Interviewer: Let's start with the surface the binder covers. The target is a dehydrogenase from Corynebacterium kutscheri, and this face is mostly helix, with a glutamate, an arginine, a tryptophan, a glutamine, a phenylalanine, an alanine and a threonine, plus a phenylalanine and a leucine from nearby loops. What does it offer?

Designer: Greasy and aromatic side chains to cover, with one negative and one positive charge among them. Nothing here is measured: the structures and the binding effects are all computed predictions.

Interviewer: The binder is a nanobody, numbered sequentially along its chain. Here are the starting sequences.
Target: MSLTAAQVIENRRATRKYKDQDISDDVLQRVLDLTCAAPSAFNAQRADVVAVRDQNIKDAIFAASGQQQHKNAPVVLVFLARTDVPDDLETILPAERATWVGQFFATLDAASLRETAIKDAMILGSFSLIAAASEGLATSPTTGYDAEAVRNAIGAPENRAVAFVVALGYPDENPAHPGRQADRQIINHY
Starting binder: QVQLQESGGGLVQAGGSLRLSCAASGIDANIILTAWYRQTPGKQRERIAIISFLGNSKYVDSVKGRFTISRDDAKNTMYLQMNSLIPEDTAVYYCNLFAEKDGKSEEFWGRGTQVTVSS
That start is the first reference. The first mutant carries K58F, in CDR2. What does K58 do beforehand?

Designer: We can't say, because the starting complex has no pose worth trusting. The swap trades a long, positively charged chain for a flat aromatic one. The mutant ranks worse, so the reference stands. Its pose is just as uncertain, so the contacts offer no explanation.

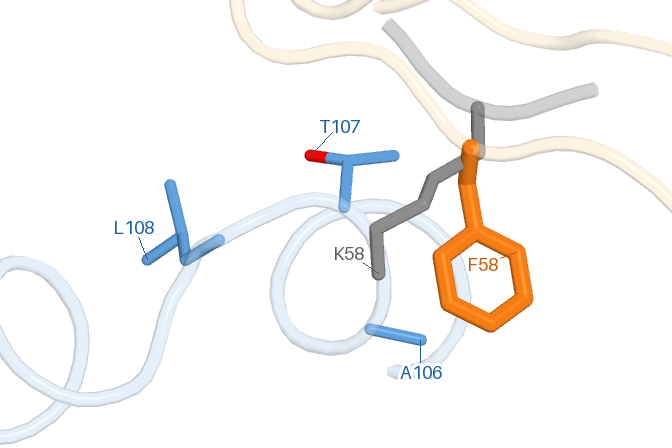
K58F in close-up, with the old side chain gray, the new one orange and the target's A106, T107 and L108 blue. The close-ups each come from a single predicted structure, whose polar contacts are dashed; the text counts only contacts that most of the models share.

Interviewer: Next, three swaps together: L33V in CDR1, with F98W and E107Y in CDR3.

Designer: The old contacts are again unknown. L33V trims a greasy side chain, F98W enlarges an aromatic one, and E107Y replaces a negative charge with an aromatic ring. Together they underperform in silico, and the reference is kept. With no dependable pose on either side, the blame can't be divided.

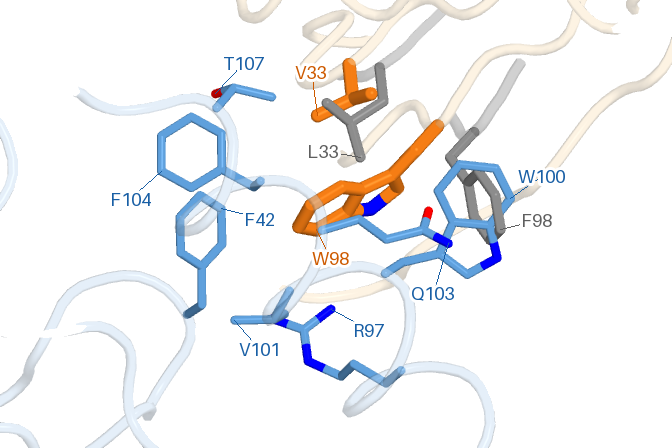
L33V and F98W, near target residues including R97, W100, Q103 and F104.

Interviewer: Then K58S, F98Y and E107P, still on the starting design.

Designer: All three old residues lack a reliable contact to describe. K58S removes length and charge, F98Y adds a hydroxyl to the ring, and E107P puts a rigid residue in CDR3. This mutant is predicted to be deleterious too, and the start remains the reference. No trustworthy pose emerges, so the cause stays open.

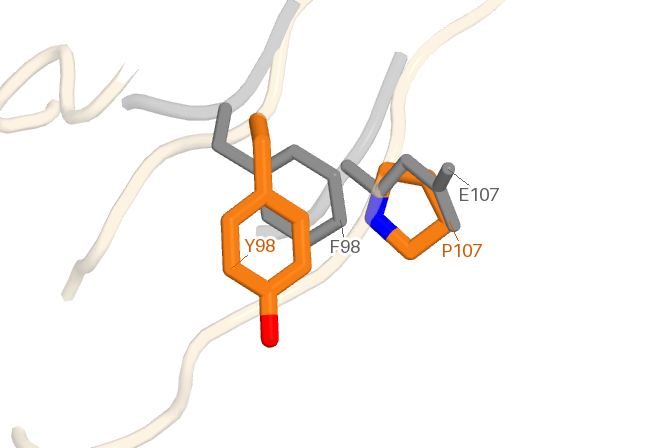
F98Y and E107P, with no target residue close enough to be drawn.

Interviewer: Now a single swap in CDR3, G103Y.

Designer: G103 has no side chain to offer, and its surroundings are uncertain. With tyrosine there, computed binding goes up, and this mutant becomes the reference. A usable pose now appears, in which Y103 lies against the target's R97. A likely reason is that an aromatic ring gives the arginine a surface that glycine cannot.

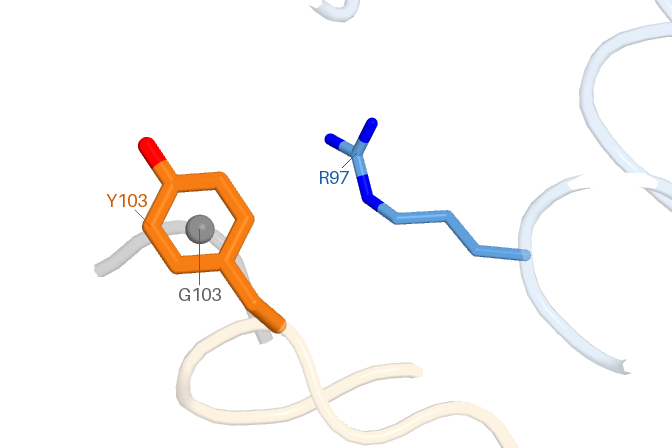
G103Y beside the target's R97.

Interviewer: With Y103 in place, I50H in CDR2 is tried alone.

Designer: In the reference, I50 rests against the target's Q103. Histidine is more polar and may carry charge. The mutant ranks far worse and is dropped. The confident pose disappears, so no new contact can be read. Perhaps this spot prefers a greasy side chain.

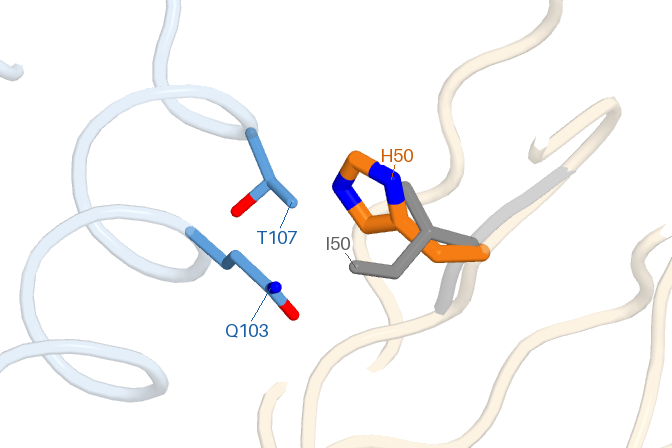
I50H near the target's Q103 and T107.

Interviewer: The next mutant combines L33Y with E100M and S105F, both in CDR3.

Designer: These positions are busy. L33 sits against the target's W100, Q103 and F104. E100 forms a salt bridge with R97, hydrogen-bonds to W100 and rests on that ring. S105 touches E96 and hydrogen-bonds to W100. The combination is predicted to be strongly deleterious, so the reference holds. The pose is lost. Methionine cannot form the salt bridge, which may contribute, but the three swaps can't be separated.

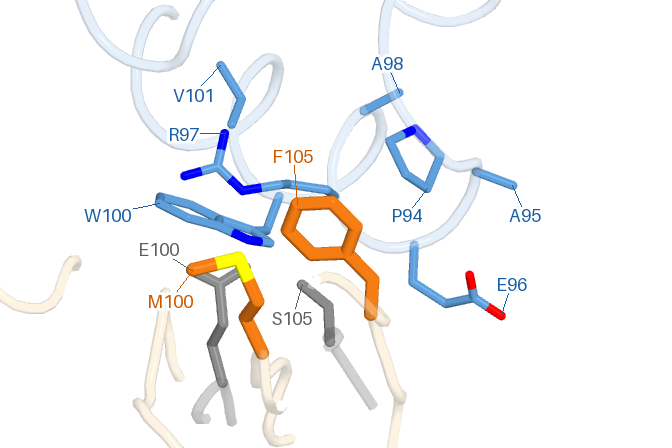
E100M and S105F near the target's E96, R97 and W100.

Interviewer: What about F53I in CDR2, with E100F and Y103P?

Designer: F53 covers the target's F104, E100 holds R97 and W100 as before, and Y103 lies on R97. The mutant ranks worse, and the reference is unchanged. F100 still covers R97 and W100, but without the salt bridge or hydrogen bond, while I53 and P103 only graze their old partners. Elsewhere I32 reaches F104, and L54 and N56 reach L108, but L33 leaves W100, N56 leaves T107 and F98 leaves T99. The lost charge pairing is a plausible factor, though not an isolated one.

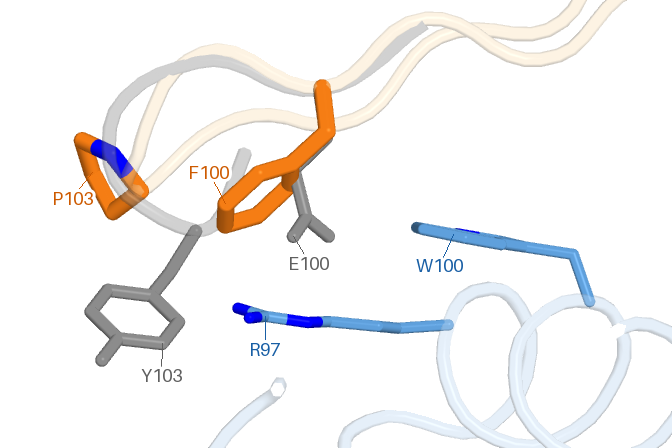
E100F and Y103P against the target's R97 and W100.

Interviewer: Another trio: I32M and T34S in CDR1, with F98T in CDR3.

Designer: I32 touches the target's W100, T34 makes no lasting contact, and F98 lies against T99 and W100. This mutant outperforms the reference in silico and replaces it. M32 and T98 both still meet W100, S34 stays out of contact, and the touch on T99 is gone. The contact list is no richer, so it doesn't explain the gain, nor does it show which swap matters.

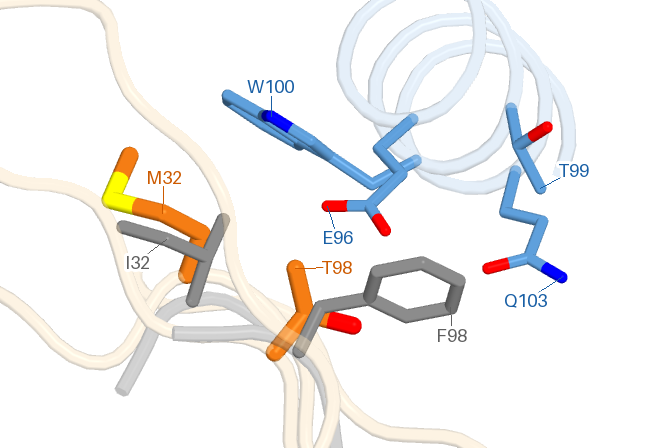
I32M and F98T around the target's T99, W100 and Q103.

Interviewer: On that new reference, M32I restores the earlier residue, alongside E100F and S105T.

Designer: M32 rests on the target's W100. E100 keeps its salt bridge to R97 and its hydrogen bond to W100, and S105 contacts E96 and hydrogen-bonds to W100. Computed binding goes down sharply, and the mutant is set aside. No reliable pose survives. Removing the negative charge opposite R97 is a reasonable suspect, but the other two swaps could share the blame.

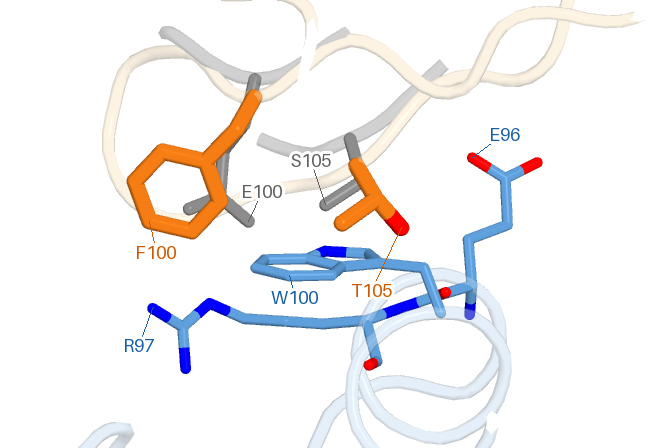
E100F and S105T near the target's E96, R97 and W100.

Interviewer: Now two neighbours in CDR3, S105N and E106D.

Designer: S105 touches the target's E96 and hydrogen-bonds to W100, while E106 has no lasting contact. Asparagine is bulkier than serine, and aspartate is a shorter acid than glutamate. The pair ranks far worse, leaving the reference as it was. The pose can no longer be trusted. Crowding by N105 is possible, but neither swap is tested alone.

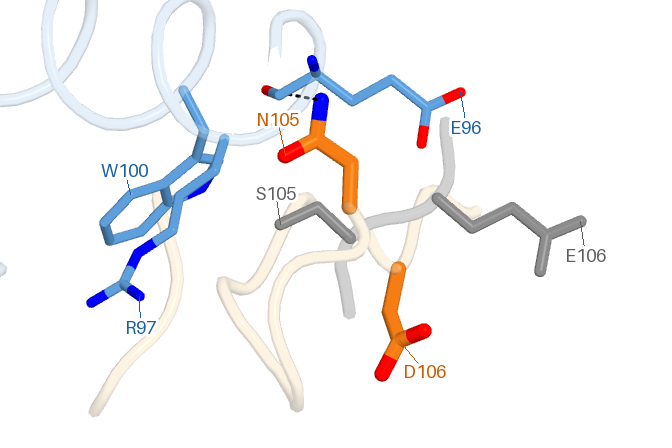
S105N and E106D near the target's E96, R97 and W100.

Interviewer: The same two positions again, this time S105A and E106S.

Designer: The starting contacts are the same. Alanine removes serine's hydroxyl, and serine removes glutamate's charge. The pair is predicted to be beneficial and becomes the reference. A105 still rests against E96 but no longer hydrogen-bonds to W100, and S106 touches nothing lasting. So that hydrogen bond seems dispensable in this pairing, perhaps because a small side chain is enough here. The separate contributions remain unknown.

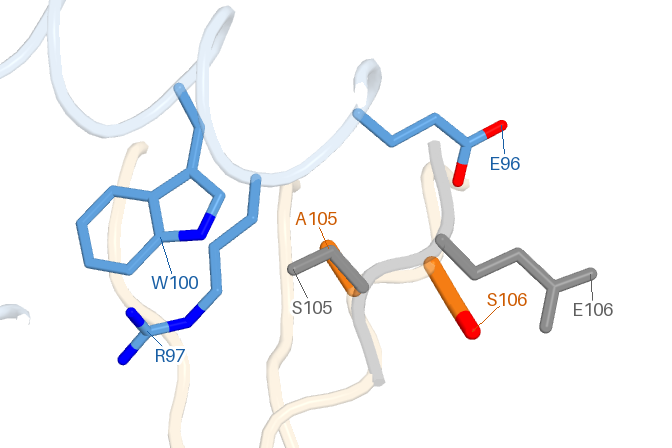
S105A and E106S near the target's E96, R97 and W100.

Interviewer: S57T, in CDR2, comes next by itself.

Designer: S57 only grazes the target's T107. The swap adds one methyl group and keeps the hydroxyl. It is predicted to be neutral, so the reference keeps its serine. T57 grazes T107 just as lightly, which fits a small change at the edge of the contact.

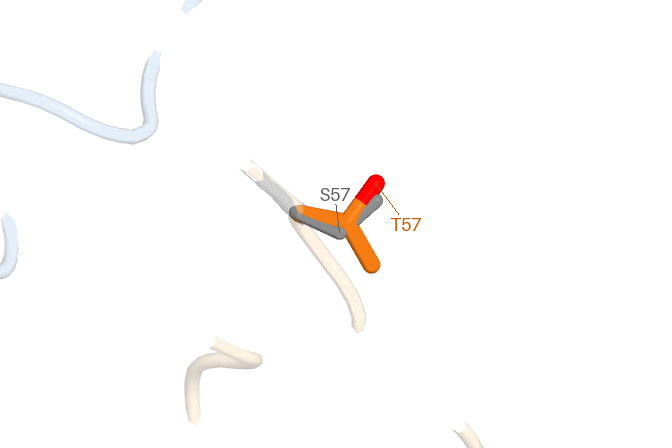
S57T, with no target residue close enough to be drawn.

Interviewer: And E100D, alone? The charge stays and the side chain gets shorter.

Designer: E100 pairs with the target's R97, hydrogen-bonds to W100 and rests on both. The mutant ranks far worse, and glutamate is retained. D100 keeps the salt bridge and still touches W100, but the hydrogen bond is gone, even as Y103 settles more firmly on R97. Charge alone therefore seems insufficient; glutamate's extra length probably matters.

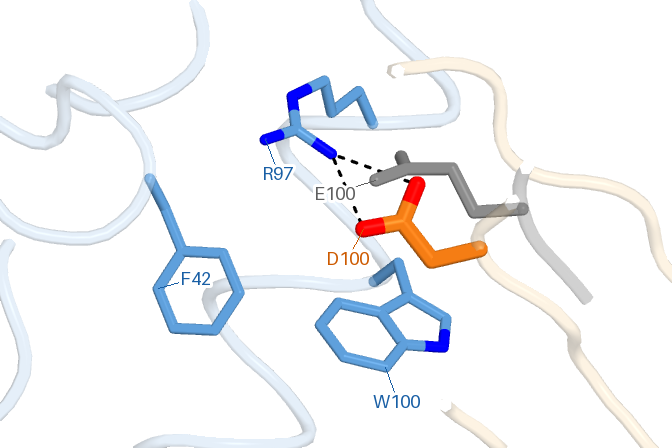
E100D near the target's F42, R97 and W100.

Interviewer: Then L33F together with Y103V.

Designer: L33 fits against the target's W100, Q103 and F104, and Y103 now only grazes R97. The double swap is predicted to be heavily deleterious, so the reference carries on. Its pose is unreliable. Phenylalanine may be too large for leucine's place, while valine gives up the aromatic ring, and the two effects can't be told apart.

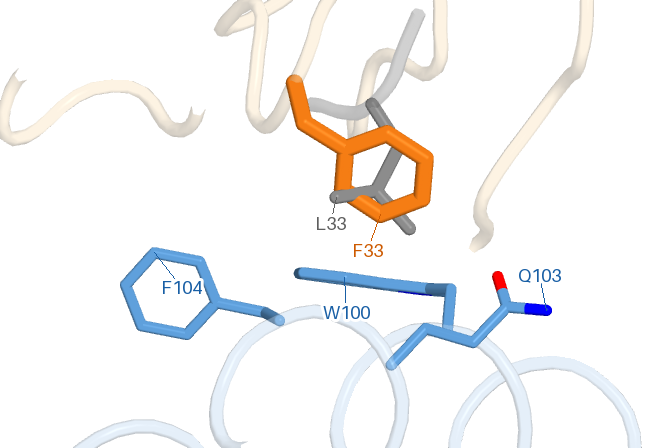
L33F near the target's W100, Q103 and F104.

Interviewer: Two greasy exchanges in CDR2 follow, I50L and L54F.

Designer: I50 brushes the target's Q103 and T107, and L54 lies on F104. The mutant underperforms in silico, and the reference survives. L50 sits more firmly on T107 but leaves Q103, F54 stays on F104, and F53 gains F42. Contact is added overall, so the contacts don't account for the drop. Shape may matter as much as greasiness.

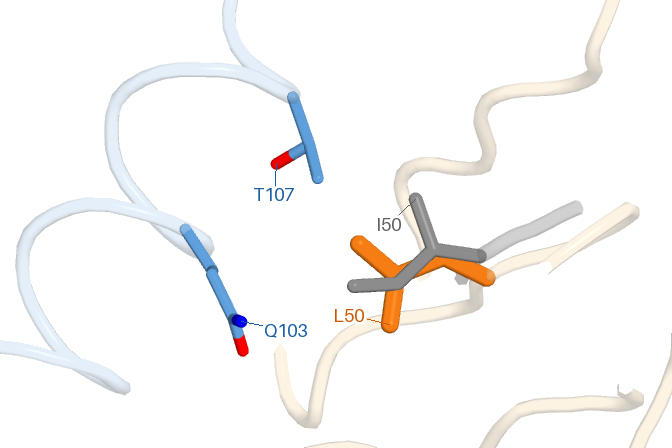
I50L near the target's Q103 and T107.

Interviewer: N56F is a single swap. Does a large ring help there?

Designer: N56 rests on the target's T107, and phenylalanine offers far more surface. Yet the mutant ranks worse, and asparagine stays in the reference. F56 does reach both T107 and L108, and I50 also presses on T107. The extra contact evidently doesn't pay in the prediction, and the contacts don't show why.

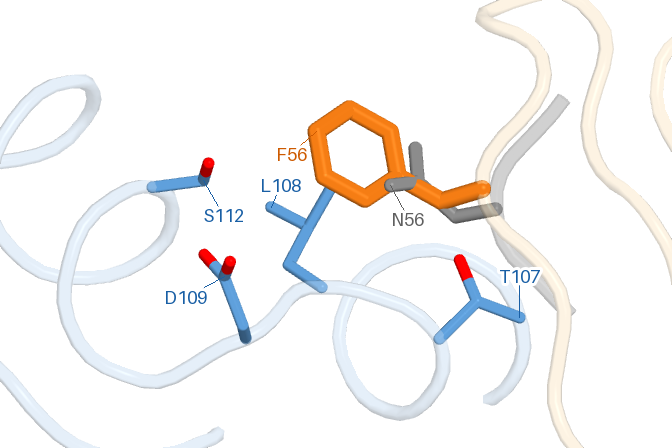
N56F near the target's T107, L108, D109 and S112.

Interviewer: Next come M32F, S57N and T98R in one mutant.

Designer: M32 and T98 both rest on the target's W100, and S57 grazes T107. Computed binding falls a long way, and the mutant is discarded. The pose is no longer dependable. R98 brings positive charge to a surface that already has R97, which may be unfavorable, but M32F and S57N are changed too.

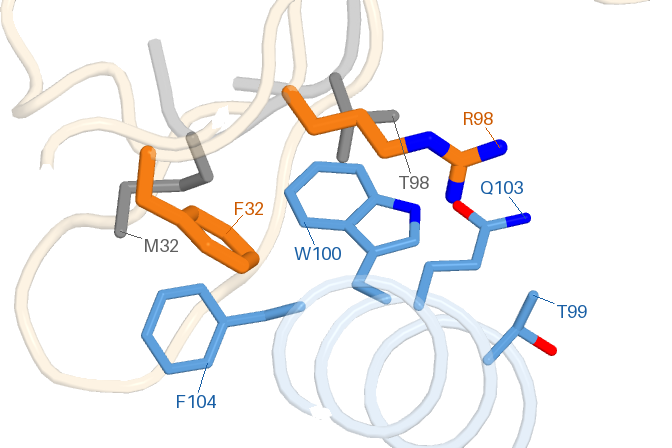
M32F and T98R near the target's T99, W100, Q103 and F104.

Interviewer: And S52I, F53M and K58R, all in CDR2?

Designer: S52 and F53 both lie on the target's F104, and K58 rests on T107. The trio ranks far worse, so the reference is untouched. Again, no pose can be relied on. K58R preserves the positive charge, so charge at that position isn't enough to rescue the set. Losing F53's ring from F104 may hurt, but that is not isolated.

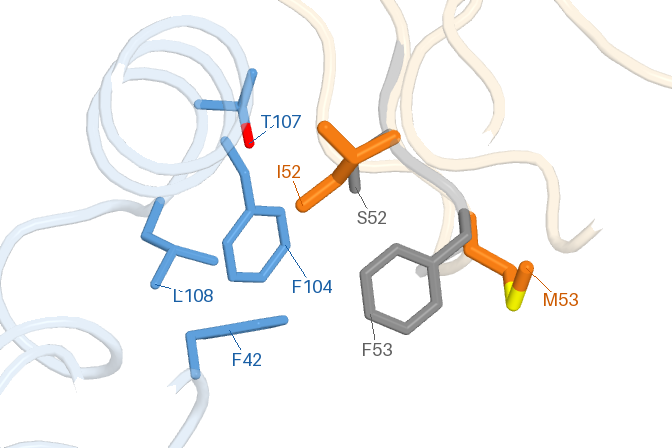
S52I and F53M near the target's F42, F104, T107 and L108.

Interviewer: That is the last mutant. Which design stands at the end?

Designer: The one that gained S105A and E106S, on top of G103Y, I32M, T34S and F98T. It ranks far better than the start, and its predicted interface is moderately confident.
Final binder: QVQLQESGGGLVQAGGSLRLSCAASGIDANIMLSAWYRQTPGKQRERIAIISFLGNSKYVDSVKGRFTISRDDAKNTMYLQMNSLIPEDTAVYYCNLTAEKDYKASEFWGRGTQVTVSS

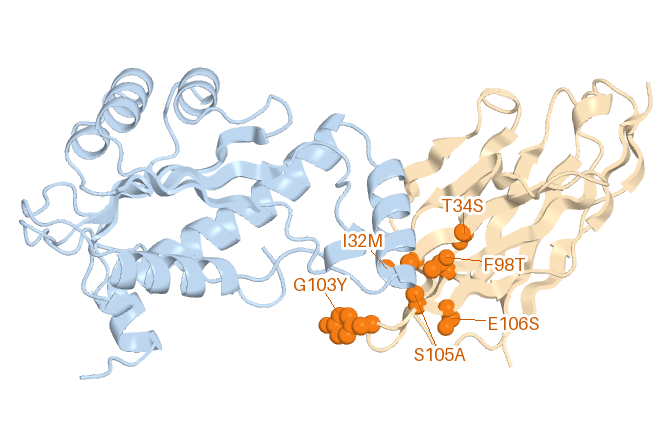
The final complex, with the target pale blue, the binder pale orange and the side chains that differ from the start as orange spheres.

Interviewer: So what does this target want from a binder?

Designer: The predictions favor glutamate at 100 above all, with its charge facing the target's R97 and its length intact, since even aspartate alone ranks far worse. Around the target's W100 and F104 they favor a fitted greasy cover: M32, L33, F53 and L54, with small S52 and T98 beside them. Support there is softer, because those swaps are always tested in company.

At 50, keep isoleucine and avoid histidine. Toward the target's T107, N56 and K58 are favored, and a phenylalanine at either ranks worse by itself. Position 57 tolerates serine or threonine. Y103 helps when it replaces glycine, and near the target's E96 a small alanine at 105 does well, though only alongside E106S.

The broader caution is that more contact is not automatically better: N56F gains surface and still loses rank. Whether any of these designs really binds is unknown.